Scientist: A histidine at the end of a helix lies at the heart of this site on a bacterial antibiotic biosynthesis monooxygenase. The binder is a nanobody, numbered sequentially rather than by an antibody scheme.

The target is: MDLRPVSKGIGIIILVIDGGAGQLPNVIGIGVEHMYVATNRIKVKKGFGKDMEELFRSRGEVAKEPGFIDFELWQQEGVDEHEEYLVVSRWESEEHHNQWTRSDSFKAAHSGPPTDYIMGRGEFSSYQIRLAYPAEK

The starting nanobody is: QVQLQESGGGLVQPGGSLRLSCAASGFTLSDYPMSWVRQAPGEGREWVSTIFPFDGDAYYADSVKGRFTIARDNVKNTLYLLMDSLKSDDTAVYYCARLGNQWPPIYYWGQGTQVTVSS

The two are predicted to dock like this:
Amino acid sequence: MDLRPVSKGIGIIILVIDGGAGQLPNVIGIGVEHMYVATNRIKVKKGFGKDMEELFRSRGEVAKEPGFIDFELWQQEGVDEHEEYLVVSRWESEEHHNQWTRSDSFKAAHSGPPTDYIMGRGEFSSYQIRLAYPAEK
Amino acid sequence: QVQLQESGGGLVQPGGSLRLSCAASGFTLSDYPMSWVRQAPGEGREWVSTIFPFDGDAYYADSVKGRFTIARDNVKNTLYLLMDSLKSDDTAVYYCARLGNQWPPIYYWGQGTQVTVSS
Repeated sequence: MDLRPVSKGIGIIILVIDGGAGQLPNVIGIGVEHMYVATNRIKVKKGFGKDMEELFRSRGEVAKEPGFIDFELWQQEGVDEHEEYLVVSRWESEEHHNQWTRSDSFKAAHSGPPTDYIMGRGEFSSYQIRLAYPAEK
Repeated sequence: QVQLQESGGGLVQPGGSLRLSCAASGFTLSDYPMSWVRQAPGEGREWVSTIFPFDGDAYYADSVKGRFTIARDNVKNTLYLLMDSLKSDDTAVYYCARLGNQWPPIYYWGQGTQVTVSS
């Protein structure tokens, strides 16, 4: 089994309602509505996509940070002149994400040689999840 | 419109000292990790030092630890590299860089300033 990060499901699991007569359906989004999502869109020199992916396989100590839930690396399809990725990380709150940017693990990740195949400035965005709708099972 | 302009490079004898400056515009310097990176002819880029927002923690490559000091002046929005006990191995173009507050770090580079340590 691949050890890639997956959603811990803390919000999803917490939202699973005990079965029983008279119980309301699972209330979608309660734990998820407080979740902070940070994204970073990154352009990568053509031919260096595997190097970019390998960088994230050695994910460092961010997975141990308080409030970290998971991350995913999305490759954008249909891009011809470069390779393009969206780094999506999920946190219990914005403050948890901000505390990570002050942490020793963040500082270690920012104290070393530059990654030469990353192009341009990147685009940082942040989101609140307003609605999530899991499959019914 | 992030701009970084280095200055203060030059020719210095071994054992000498030099202060590099990096004037920043288009952003508040103290809000971002800021780095010095150098490149000698025919070599890859070598990380020198990074200073972080808020607490001002500074980190150094082993090759310069104890000899170089990174500092910032938030009033002038300027980053410095104070270099002491210079060696011929310190000869390089020195670049100032702003790093993003994300991972992996995204570098916004200055134009570089030449430091030459020679007898």

How do they meet?

Colleague: All structures and outcomes here come from computation, not measurement. That histidine, target His110, is surrounded by side chains and backbone from the binder's CDR2 and CDR3 loops. Binder Trp103 and Pro104 reach into a hydrophobic pocket, while binder Asp55 and Asp57 form salt bridges with target Lys107. Each variant is built on the best design so far, the reference, and compared with it.

Scientist: What does p.Leu99Ala do in CDR3?

Colleague: It is predicted to be harmful, so the reference stays. Leucine rests against target His110, which alanine hardly reaches, and binder Trp103 loses contact with target Leu55. The smaller side chain probably leaves the histidine poorly supported.

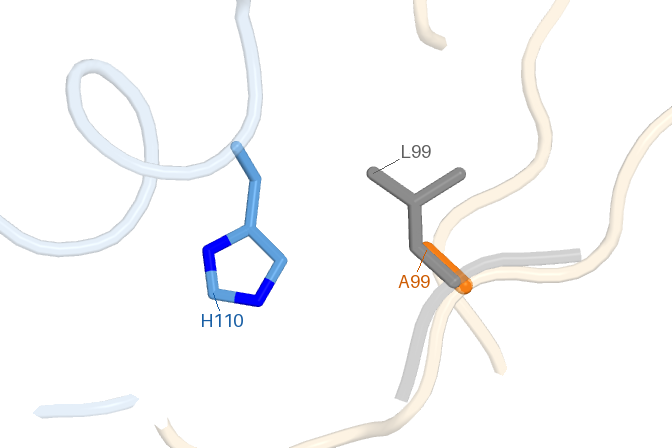
The p.Leu99Ala swap beside target His110, with the old side chain gray, the new one orange and target residues blue. Each close-up shows one of several predicted models, with close polar atoms joined by dashes; the text follows the consensus of the predictions, so the two can differ.

Scientist: And p.Phe54Leu/p.Asp55Leu/p.Tyr107Leu, across CDR2 and CDR3?

Colleague: That is predicted to destabilize the complex greatly and is dropped. In the reference, Phe54 touches target Arg102, Asp55 pairs with target Lys107, and Tyr107 meets target Pro114 and hydrogen-bonds to the Gly112 backbone. The variant cannot be placed reliably, and no single swap can be blamed.

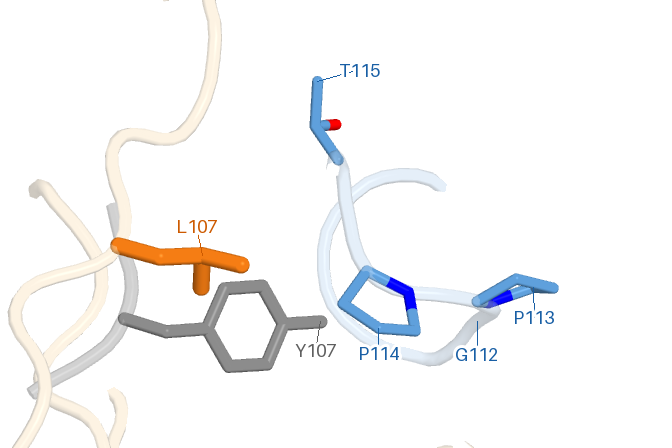
The p.Tyr107Leu swap with target Gly112, Pro113, Pro114 and Thr115.

Scientist: How about p.Leu99Ser?

Colleague: Serine is predicted to be harmful, so leucine remains. Like alanine, it only grazes target His110, and binder Trp103 exchanges target Leu55 for Val62. The shared problem appears to be size.

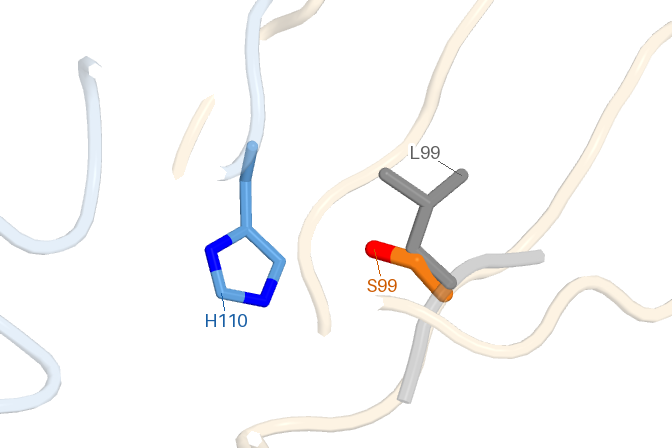
The p.Leu99Ser swap beside target His110.

Scientist: What happens with p.Tyr107Ile?

Colleague: It is predicted to destabilize the complex and is not kept. Isoleucine still touches target Pro114 but has no hydroxyl, and the hydrogen bond to Gly112 disappears. New CDR3 contacts with target Asn40 and Gly122 apparently do not compensate.

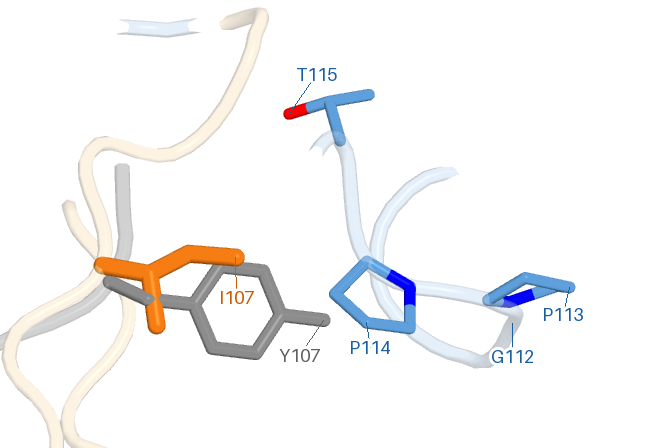
The p.Tyr107Ile swap with target Gly112 through Thr115.

Scientist: And p.Gln102Met, also in CDR3?

Colleague: The prediction is harmless, with no clear gain, so the reference stands. Methionine keeps the contact with target Asn40 and the hydrogen bond to His110, which uses the binder's backbone. It also reaches target Phe124, while binder Pro104 loses target Ile118.

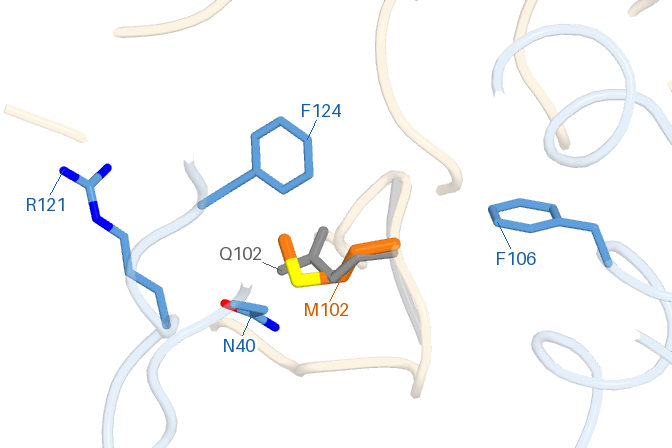
The p.Gln102Met swap among target Asn40, Phe106, Arg121 and Phe124.

Scientist: Further along that loop, what about p.Ile106Thr?

Colleague: This swap is predicted to be helpful and gives a new reference. Isoleucine lies against target Ile42 and Arg121, whereas threonine touches Arg121 and Gly122 and hydrogen-bonds to the Arg121 backbone. Binder Tyr108 loses its bond to that backbone, but binder Gln102 and Trp103 gain bonds to target Asn40. A small polar side chain seems to suit this stretch of backbone.

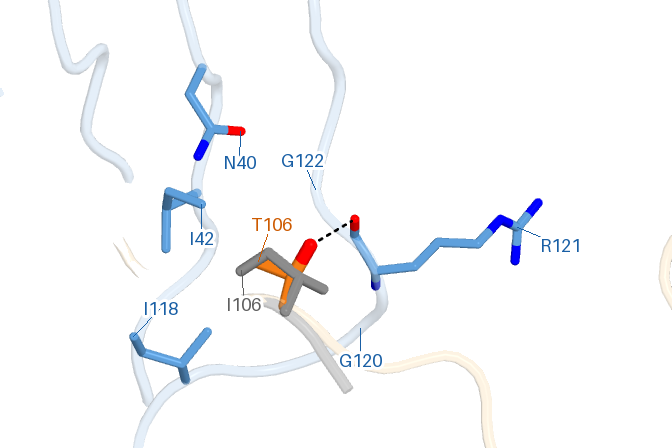
The p.Ile106Thr swap with target Asn40, Ile42, Arg121 and Gly122.

Scientist: What does p.Leu29Phe do in CDR1?

Colleague: It is predicted to stabilize the complex and is carried forward. Neither residue touches the target consistently. Elsewhere, binder Trp103 gains target Met52, while Gln102 loses its bond to target Asn40 and Thr106 parts from target Gly122. The contacts do not clearly explain the gain.

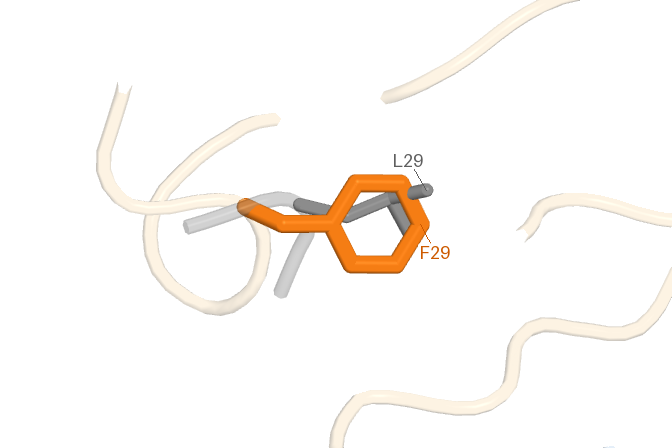
The p.Leu29Phe swap, with the old binder laid onto the new pose and no target residue close enough to draw.

Scientist: How does p.Ala58Asp/p.Tyr59Trp/p.Gly100Asn fare?

Colleague: Together they are predicted to be helpful, and all enter the reference. In CDR2, position 58 has no lasting target contact either way, while Trp59 keeps tyrosine's contacts with target Lys107 and Ser111 and adds Asp104 and Ala108. In CDR3, Asn100 retains the backbone bond to target His110 and adds a bond to the Arg121 backbone. This variant cannot tell us which swap matters.

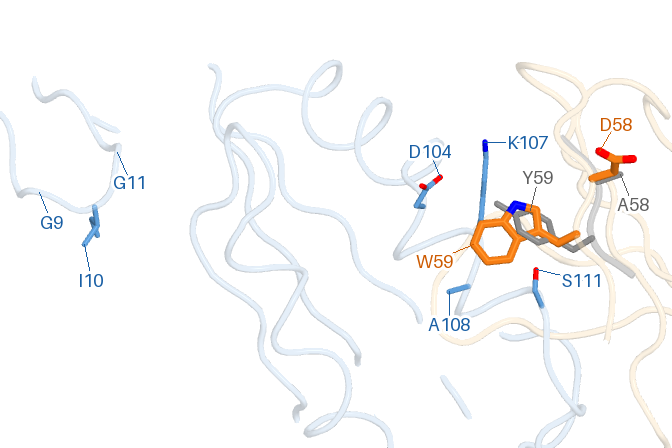
The p.Ala58Asp/p.Tyr59Trp swaps with target residues including Asp104, Lys107, Ala108 and Ser111.

Scientist: What about p.Leu99Ile?

Colleague: It is predicted to be harmless, and the reference is unchanged. Isoleucine meets target His110 as leucine does, suggesting that similar aliphatic bulk is enough.

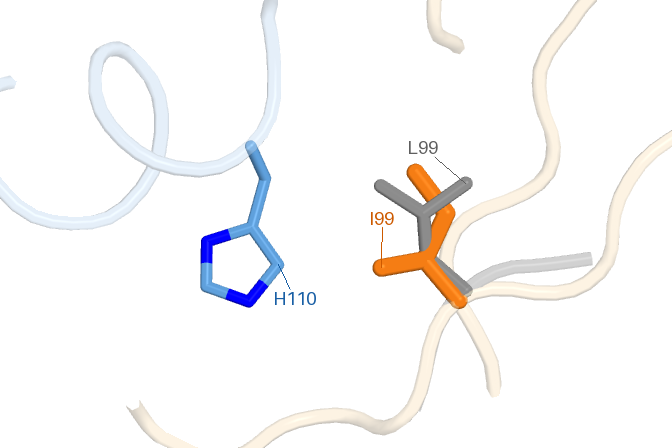
The p.Leu99Ile swap beside target His110.

Scientist: And p.Leu99Phe?

Colleague: Phenylalanine is predicted to be very harmful, so leucine stays. The ring still touches target His110, but binder Asn100 loses its backbone bond to that histidine. Extra bulk may push the loop out of position.

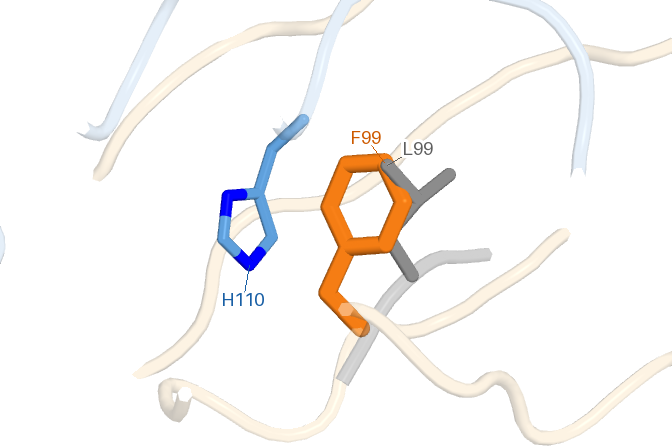
The p.Leu99Phe swap beside target His110.

Scientist: Next door, what does p.Asn100Asp do?

Colleague: It is predicted to leave stability about the same and is not adopted. The backbone bond to target His110 survives. Binder positions 100 and 106 both lose their bonds to target Arg121, and Thr106 bonds to the target's Gly122 backbone instead.

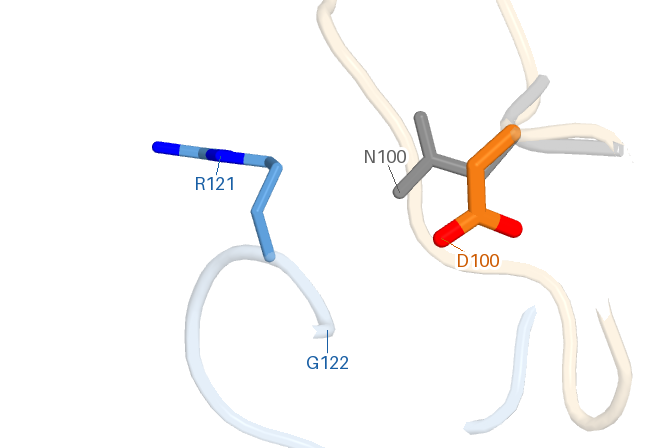
The p.Asn100Asp swap with target Arg121 and Gly122.

Scientist: And p.Asn100Ser?

Colleague: Serine is predicted to be harmless too, and asparagine stays. Again the bond to target His110 persists while the one to Arg121 goes, so the latter looks dispensable.

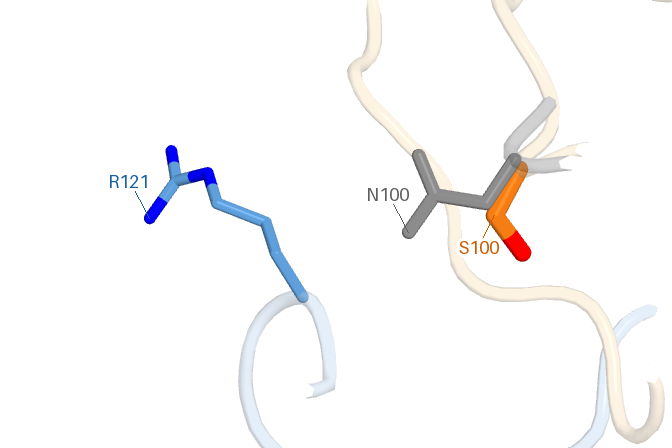
The p.Asn100Ser swap beside target Arg121.

Scientist: What comes of the reversal p.Trp59Tyr?

Colleague: Its predicted effect is neutral, so the reference keeps tryptophan. Tyrosine holds target Lys107 and Ser111 but gives up Asp104 and Ala108. Tryptophan's wider reach is therefore unlikely to explain the earlier combined gain by itself.

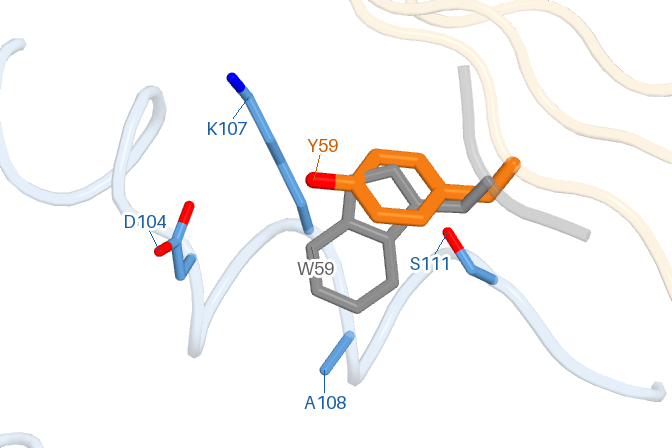
The p.Trp59Tyr swap with target Asp104, Lys107, Ala108 and Ser111.

Scientist: How about p.Thr50Lys in CDR2?

Colleague: It is predicted to destabilize the complex severely and is discarded. Lysine keeps threonine's bond to the target's His110 backbone and adds one to Gly112. However, binder framework residues Arg45 and Trp47 lose target Pro114 and Ser111 respectively, and binder Trp59 loses target Asp104. The long, charged side chain may disturb the surrounding fit.

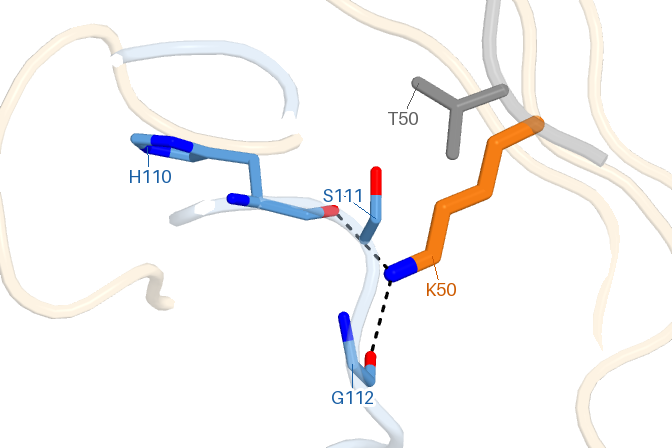
The p.Thr50Lys swap with target His110, Ser111 and Gly112.

Scientist: And p.Phe54Trp/p.Trp59Gln/p.Asn100Gln?

Colleague: The combination is predicted to be harmful and is not kept. Binder position 54 still touches target Arg102, but Gln59 retains only target Ser111, and Gln100 merely brushes target His110 and Arg121, without asparagine's hydrogen bonds. These losses could explain the outcome, though no swap is isolated.

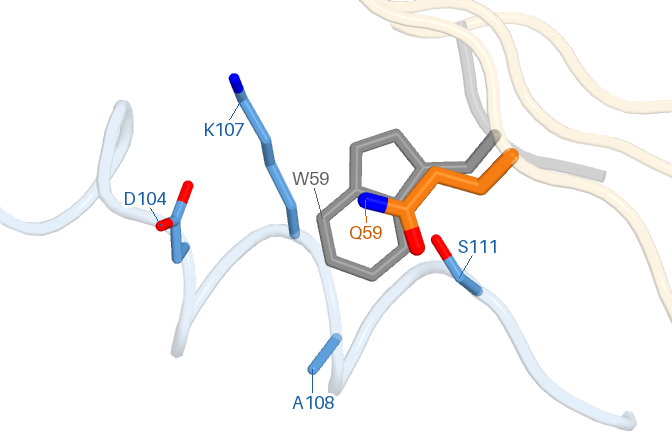
The p.Trp59Gln swap with target Asp104, Lys107, Ala108 and Ser111.

Scientist: Which design is best overall?

Colleague: The one carrying p.Leu29Phe/p.Ala58Asp/p.Tyr59Trp/p.Gly100Asn/p.Ile106Thr. It is predicted to form a far more stable complex than the start, with a confidently modelled interface.

Its sequence is: QVQLQESGGGLVQPGGSLRLSCAASGFTFSDYPMSWVRQAPGEGREWVSTIFPFDGDDWYADSVKGRFTIARDNVKNTLYLLMDSLKSDDTAVYYCARLNNQWPPTYYWGQGTQVTVSS

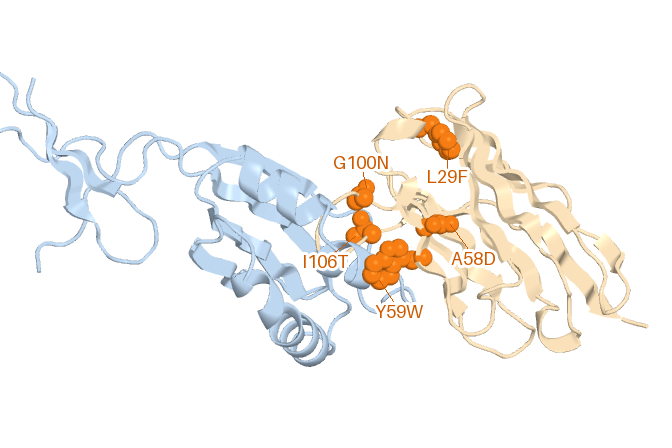
The whole final complex, with the target pale blue, the binder pale orange and side chains that differ from the start as orange spheres.

Scientist: So what does this target want from a binder?

Colleague: The predictions favor a close fit around target His110: leucine or isoleucine at binder position 99, threonine rather than lysine at 50, and backbone hydrogen bonds from 100 and 102. Asparagine, aspartate and serine all serve at 100. They also favor threonine at binder 106, against the target's Arg121 backbone, and phenylalanine at binder 29, which presumably acts indirectly.

Either tyrosine or tryptophan suits binder 59. Tyrosine is preferred to isoleucine at binder 107, beside target Pro114, although its bond to Gly112 is absent from the final model. Binder Trp103 and Pro104 fill the hydrophobic pocket, and Asp55 and Asp57 pair with target Lys107, but none of these is varied alone.

The predictions argue against shrinking binder 99 or enlarging it to phenylalanine, and against gaining a hydrogen bond at the cost of the packing around it.